The target was an XRE family transcriptional regulator from Devosia.

Target sequence: MTLPIDPARRSPKGDHNRRIALGLELEQFAVEAGVELEALRQYELTSPDQDFDLAVADRVGRALERLEAHPPPSQRVVT

Starting nanobody, numbered sequentially along the chain: QVQLVESGGGSVQPGESLRLSCQASGRGANLNLMAWYRQAPGKQRELVARIARGGYTNYGDSAWGRFTISRDNTRNTVYLQMTSLNVEDTAVYYCNGIRVDPENGDDLSEYWGRGTQVTVSS

Structure prediction before any mutation:
């Protein structure tokens, strides 16, 4: 476990890009991070002039670190 | 800055196998995510499979159970092993890659190859 990053210093855009880079769908990532789907969606859509939910940011950051270290099993993607 | 070059396409008969390769080159060629898409004439481009640097994979419906994606990070190369091919697999197969800048996570780039033709006919 790495030292925690202050959730207020996270970048929603950067975190969104890291999820994309992992190849994880929004719904799957919401489950992995333990956040509601709509809360995650709003976090990833946060504009530069909006505050964001720090609890969501913290869970997102922790999930990214975990999944980057230990990816989940392969899955079928329905588009 | 990154170039993707596909190879391994060709003509085969139903039931046969093919292995596609795609090599990334240039600055930043160690891509975070690599993928195969395909487009048959008159159809929309669809995801076939994708694989993250860490090995996590996703498969589209058309590929599940028949195709296997893998990557060799030392060669910056992604492969698609296709088995039990049928006529519906005839398409141009495109390599795709995504890079997230390790110094600036807000900087995401996407790259596409020119495609390689796969034709399945008796």
């Amino acid at each position: 476990m790495t030292l925690p990053i202050d959730p207020a210093r996270r970048s929603p855009k950067g975190d969104h890009n890291r999820r994309i880079a992992l190849g994880l769908e929004l719904e799957q990532f919401a489950v992995e991070a333990g956040v509601e789907l709509e809360a995650l969606r709003q976090y990833e859509l946060t504009s530069p002039d909006q505050d964001f939910d720090l609890a969501v940011a913290d869970r997102v950051g922790r999930a990214l670190e975990r999944l980057e270290a230990h990816p989940p099993p392969s899955q079928r993607v329905v588009t | 800055q990154v170039q993707l070059v596909e190879s391994g396409g060709g003509s085969v008969q139903p039931g046969e196998s093919l292995r596609l390769s795609c090599q990334a080159s240039g600055r930043g060629a160690n891509l975070n995510l690599m993928a195969w898409y395909r487009q048959a004439p008159g159809k929309q481009r669809e995801l076939v499979a994708r694989i993250a640097r860490g090995g996590y994979t996703n498969y589209g419906d058309s590929a599940w159970g028949r195709f296997t994606i893998s990557r060799d990070n030392t060669r910056n190369t992604v492969y698609l092993q296709m088995t039990s091919l049928n006529v519906e697999d005839t398409a141009v197969y495109y390599c795709n890659g995504i890079r997230v800048d390790p110094e600036n996570g807000d900087d995401l780039s996407e790259y596409w190859g020119r495609g390689t033709q796969v034709t399945v006919s008796s």

All structures and binding outcomes described here were computed, and none was tested by experiment.

The first variant carried G105Q in the binder's CDR3, where glycine had made a backbone hydrogen bond to target Asn17. It was predicted to bind better and became the current lead. Glutamine kept that bond and also lay against target Arg18, suggesting that a side chain here covered helical surface that glycine left bare.

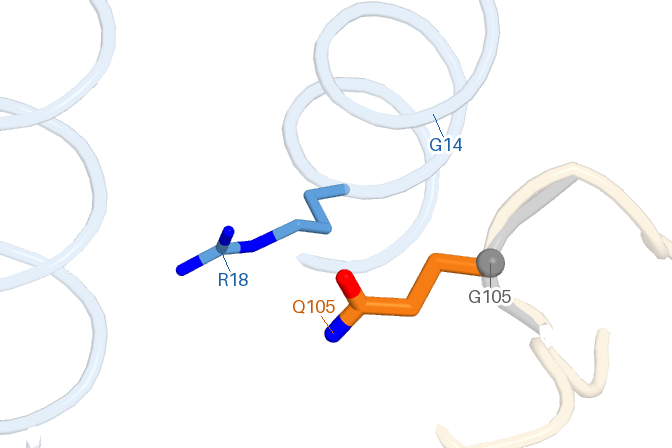
G105Q near target Gly14 and Arg18, with the old side chain gray, the new one orange and target residues blue. The close-ups each come from a single predicted structure, whose polar contacts are dashed; the text follows the consensus of the predictions, so the two can differ.

Y59L replaced a CDR2 tyrosine whose backbone paired with those of target Gln75 and Val77. Predicted binding was about the same, and the lead was kept. Leucine made the same hydrogen bonds, which apparently did not depend on the aromatic ring.

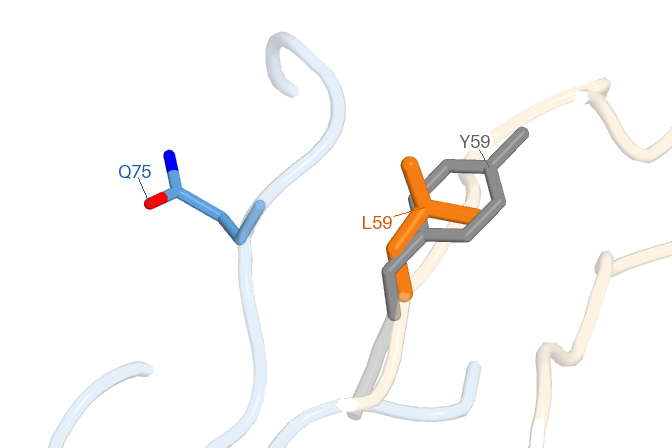
Y59L beside target Gln75.

V100A shortened a CDR3 side chain that rested on target Asn17. This variant was predicted to bind far worse, and no reliable pose emerged. Since only two methyl groups had been removed, valine's bulk probably helped seat the loop against the target helix.

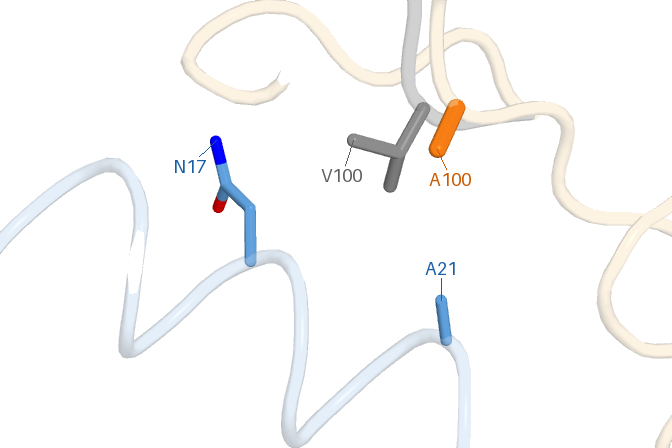
V100A with target Asn17 and Ala21.

The next variant combined G54S, T57L and Q105Y. In CDR2, Gly54 had grazed target Pro71, and Thr57 had hydrogen-bonded to target Ser74 and Gln75; in CDR3, Gln105 had touched target Asn17 and Arg18. The combination was predicted to bind better and became the current lead. Ser54 met Pro71, Leu57 traded a side-chain hydrogen bond to Ser74 for packing, and Tyr105 added contact with target Gly14. Binder Tyr59 lost its bond to Gln75. Broader packing may have outweighed the lost bonds, though no single replacement could be credited.

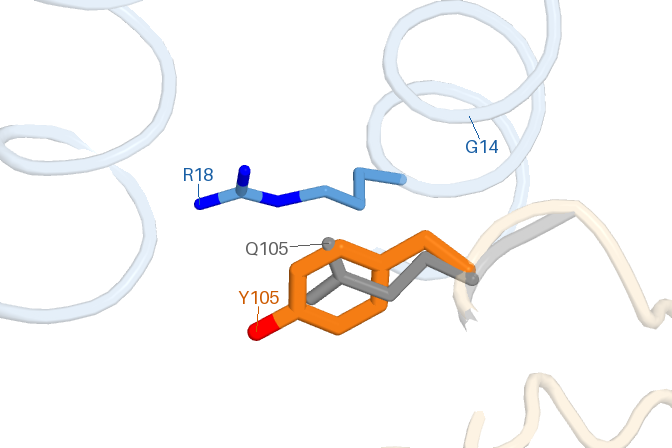
Q105Y with target Gly14 and Arg18.

L33V, S54G and Y59D followed. Leu33 in CDR1 had touched target Gly23, Ser54 had touched target Pro71, and Tyr59 had paired with the backbone of target Val77. Predicted to bind better, this variant became the current lead. The binder shifted, bringing Val33 onto target Ala21 and leaving Gly54 and Asp59 with only marginal contact. Binder Ile51 gained contacts with target Arg76 and Val77, and Leu57 with Arg76, while binder Arg50 and Tyr56 each lost a hydrogen bond. In this pose the target's C-terminal tail ran along framework residues 68 to 74, an arrangement that may have mattered more than any one new side chain.

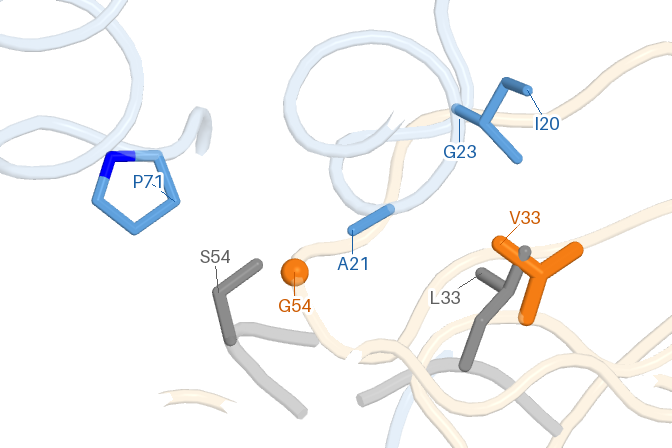
L33V and S54G with target Ile20, Ala21, Gly23 and Pro71.

G54S, Y105F and S109P altered a glycine near target Pro71 and Pro72, the tyrosine covering target Gly14 and Arg18, and a CDR3 serine with no steady partner. The variant was predicted to bind far worse and could not be placed with confidence. Serine at 54 had been tolerated earlier, so a proline constraint on CDR3 or loss of the tyrosine hydroxyl seemed likelier causes.

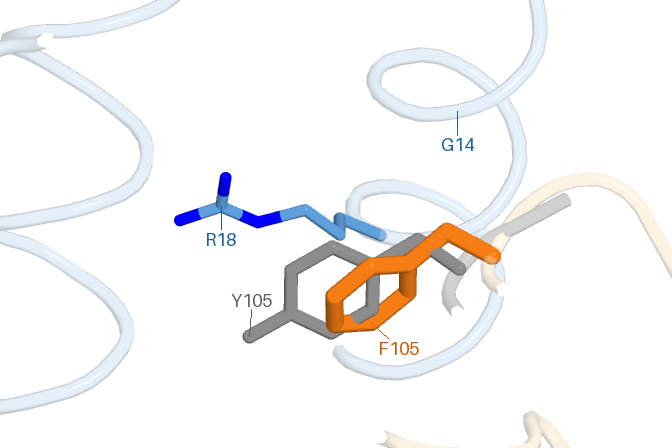
Y105F beside target Gly14 and Arg18.

In V33P, L57F and Y105Q, the outgoing valine had contacted target Ala21, the leucine target Arg76, and the tyrosine target Gly14, Asn17 and Arg18. Binding was predicted to be far worse. Pro33 and Phe57 kept those partners, but Gln105 no longer reached Gly14, and binder Ile51 lost Arg76. The result fitted a useful role for the ring at 105 without isolating it.

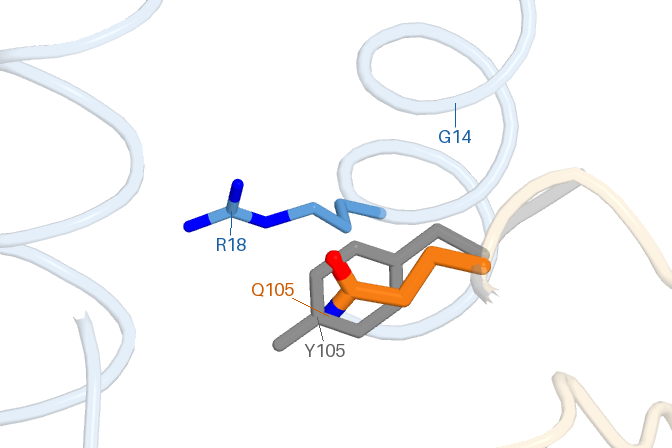
Y105Q with target Gly14 and Arg18.

Another variant brought together N32S, R53Y and G55R. Asn32 in CDR1 had rested on target Ala21; in CDR2, Arg53 had brushed target Val77, and Gly55 both Ser74 and Val77. It was predicted to bind far worse. Ser32 kept its contact, Tyr53 found none, and Arg55 hydrogen-bonded to the backbones of target Leu22 and Pro72. The binder moved, however, and its Ile51 left the tail, which may have cost more than the new bonds supplied.

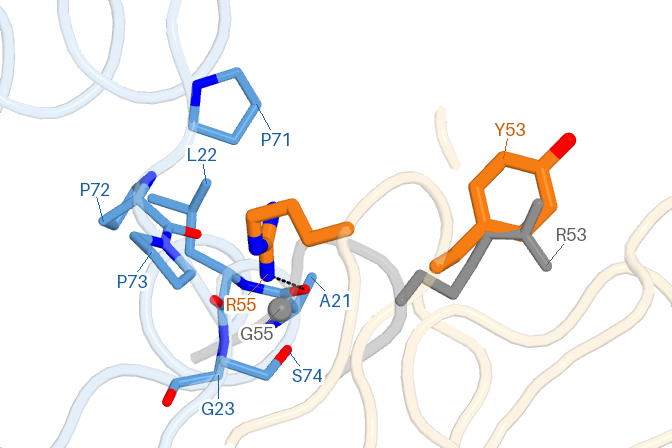
G55R and R53Y with target Ala21 to Gly23 and Pro71 to Ser74.

N58K, D107S and L108G replaced a CDR2 asparagine hydrogen-bonded to target Glu25, a CDR3 aspartate just within reach of target Asn17, and a leucine lying against target Asn17 and Ile20. The variant was predicted to bind far worse, with no dependable pose. Lysine might have complemented Glu25, but glycine at 108 removed a hydrophobic side chain and plausibly loosened the loop.

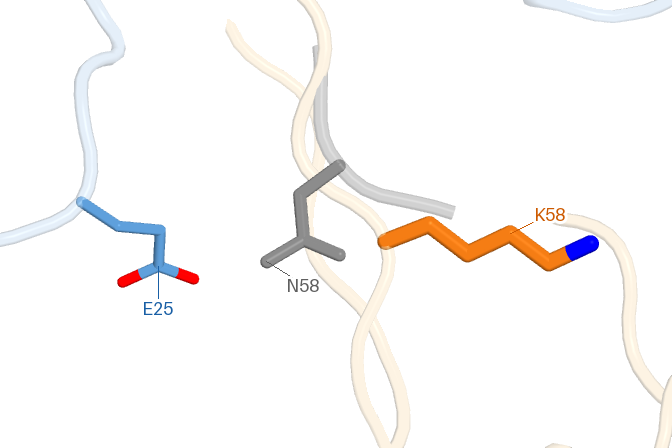
N58K beside target Glu25.

R53I, Y56F and N58L all fell in CDR2, where Arg53 had skimmed target Val77, Tyr56 had nestled against target Gly23, Leu24 and Pro72, and Asn58 had bonded to target Glu25. This design was predicted to bind far worse. In its altered pose, Phe56 made only glancing contacts, Ile53 and Leu58 had no steady partners, and binder Ile51 and Leu57 lost their packing on the tail. Leucine could not reproduce the hydrogen bond to Glu25, which probably contributed.

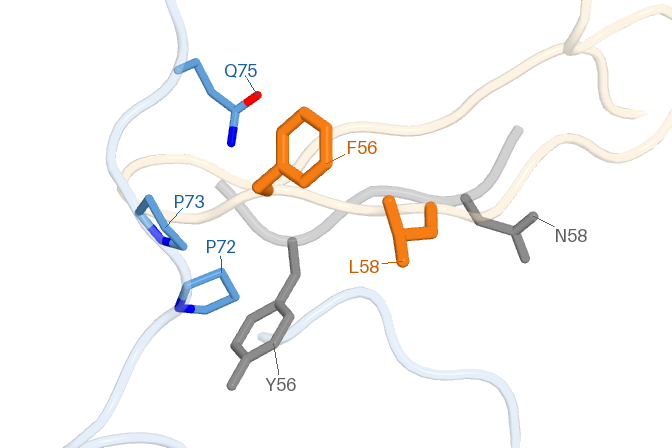
Y56F and N58L with target Pro72, Pro73 and Gln75, the old binder superimposed on the new pose.

The next replacements were I51R, G54L and D106N. Ile51 had lain against target Arg76 and Val77, Gly54 near target Pro71 and Pro72, and Asp106 in CDR3 had touched target Lys13 while hydrogen-bonding to Ser11, Gly14 and Asn17. Far worse binding was predicted. The pose changed, with Leu54 reaching Pro71, Asn106 losing the bond to Asn17, and Arg51 scarcely meeting the target. A positive charge near Arg76 and the loss of a negative one near Lys13 were both plausible penalties.

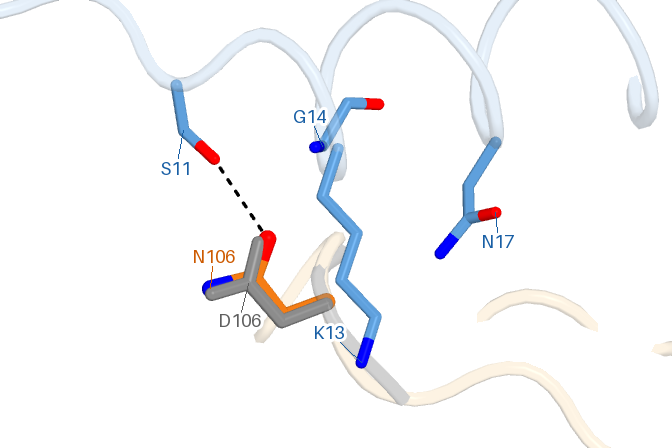
D106N among target Ser11, Lys13, Gly14 and Asn17.

V33L, R53I and Y56R changed the valine on target Ala21, the arginine near target Val77, and the tyrosine on target Gly23, Leu24 and Pro72. The variant was predicted to bind about as well as the current lead, which was retained. Leu33 touched Ala21 and Gly23, Ile53 grazed target Pro71, and Arg56 paired with the backbone of target Ser74. As the binder shifted, its Ile51 and Leu57 released the tail, but its Glu46, Leu47 and Val48 engaged target Val77 and Val78, perhaps in compensation.

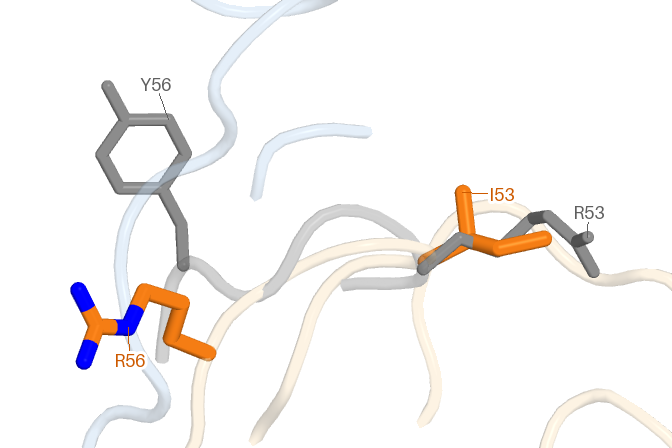
Y56R and R53I, the old binder superimposed on the new pose, with no target residue close enough to draw.

Y105E alone replaced the ring that covered target Gly14 and Arg18. It was predicted to bind far worse. Glutamate formed a salt bridge with Arg18, yet the Gly14 contact disappeared, the binder moved, and its Ile51 came off the tail. Charge pairing was apparently a poor substitute for broad aromatic packing here, perhaps because an exposed salt bridge competes with water.

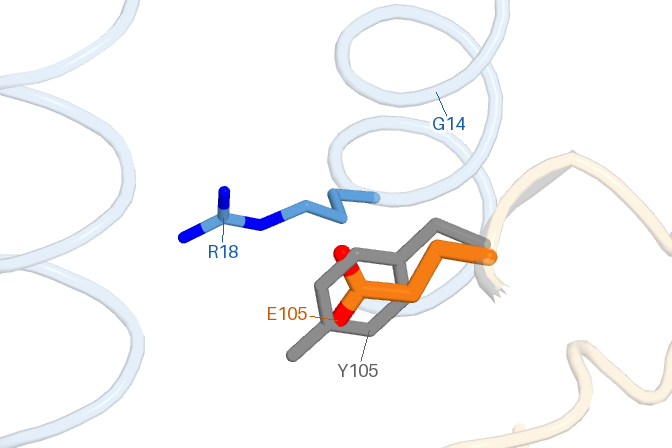
Y105E with target Gly14 and Arg18.

R53I, G54N and N58F replaced two residues in faint contact with target Val77, Pro71 and Pro72, along with the hydrogen-bond partner of target Glu25. The variant was predicted to bind far worse. Ile53 and Asn54 made little or no contact, Phe58 lay against Glu25, and the shifted binder lost tail contacts at Ile51 and Thr68. A nonpolar ring probably suited the carboxylate less well than the amide had.

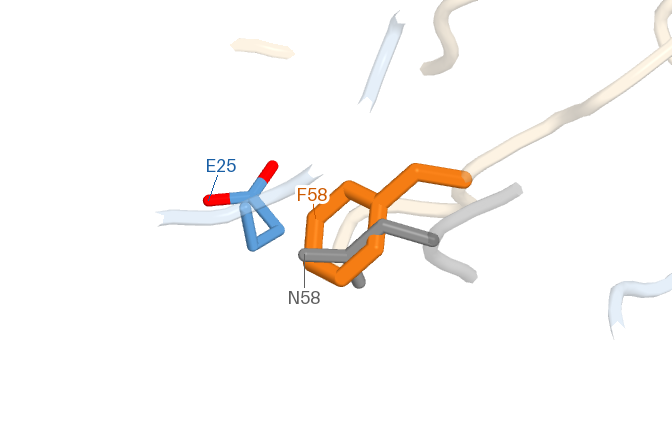
N58F beside target Glu25.

Y56L, N104G and Y105F involved the tyrosine on target Gly23, Leu24 and Pro72, a CDR3 asparagine without a steady partner, and the tyrosine on target Gly14 and Arg18. The prediction was for far worse binding, and the pose was too uncertain for contacts to explain it. Both variants containing Phe105 had fared poorly, but each carried other replacements, so the hydroxyl's importance remained unresolved.

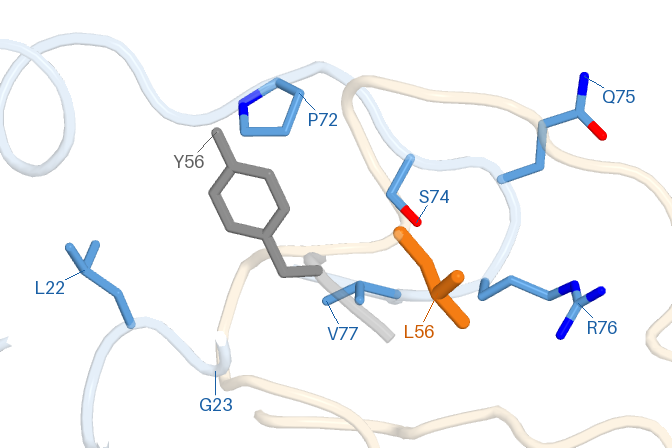
Y56L superimposed on the earlier design's pose, with target Leu22, Gly23, Pro72 and Ser74 to Val77.

A52G, G54I and D59H changed three lightly engaged CDR2 residues: Ala52 near target Ala21 to Gly23 and Val77, Gly54 near target Pro71 and Pro72, and Asp59 near target Arg76. This variant was predicted to bind far worse. None of the new residues held a steady contact, and binder Ile51 and Tyr56 lost packing as the pose moved. The original residues may have supported the shape of CDR2.

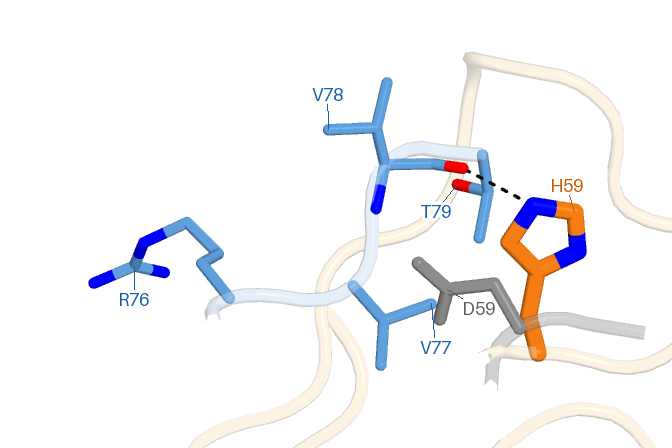
D59H with target Arg76, Val77, Val78 and Thr79.

The best design was the lead established by the fifth variant. It carried L33V, T57L, Y59D and G105Y relative to the starting nanobody, and was predicted to bind far better than that design, with a confidently modeled interface.

Final sequence: QVQLVESGGGSVQPGESLRLSCQASGRGANLNVMAWYRQAPGKQRELVARIARGGYLNDGDSAWGRFTISRDNTRNTVYLQMTSLNVEDTAVYYCNGIRVDPENYDDLSEYWGRGTQVTVSS

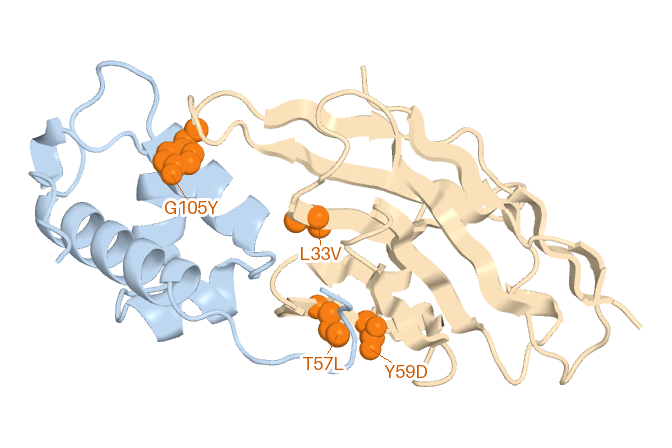
The final complex, with the target pale blue, the binder pale orange and side chains that differ from the start as orange spheres.

Overall, the predictions favored a binder that held both the target's helix around Asn17 and its C-terminal tail. At the helix, they favored tyrosine at binder position 105 over target Gly14 and Arg18, and valine rather than alanine at 100. The best design also kept hydrophobic Ile98 and Leu108 against target Ile20, the hydrogen-bonding Asp106, and compact Asn32 and Val33 on target Ala21. Just beyond the helix, binder Tyr56 supplied aromatic packing, while Arg50 and Asn58 gave target Glu25 charged and polar partners. The tail was held by aliphatic Ile51 and Leu57 and by backbone hydrogen bonds from framework Ile69, Arg71 and Asn73.

The clearest replacements to avoid were alanine at 100 and glutamate at 105, each tested alone. Combined replacements argued more tentatively against nonpolar residues at 58, arginine at 51, and new glycines or prolines in CDR3. In the models, an added hydrogen bond or salt bridge did not pay when the binder gave up packing on the tail without finding another hold on it.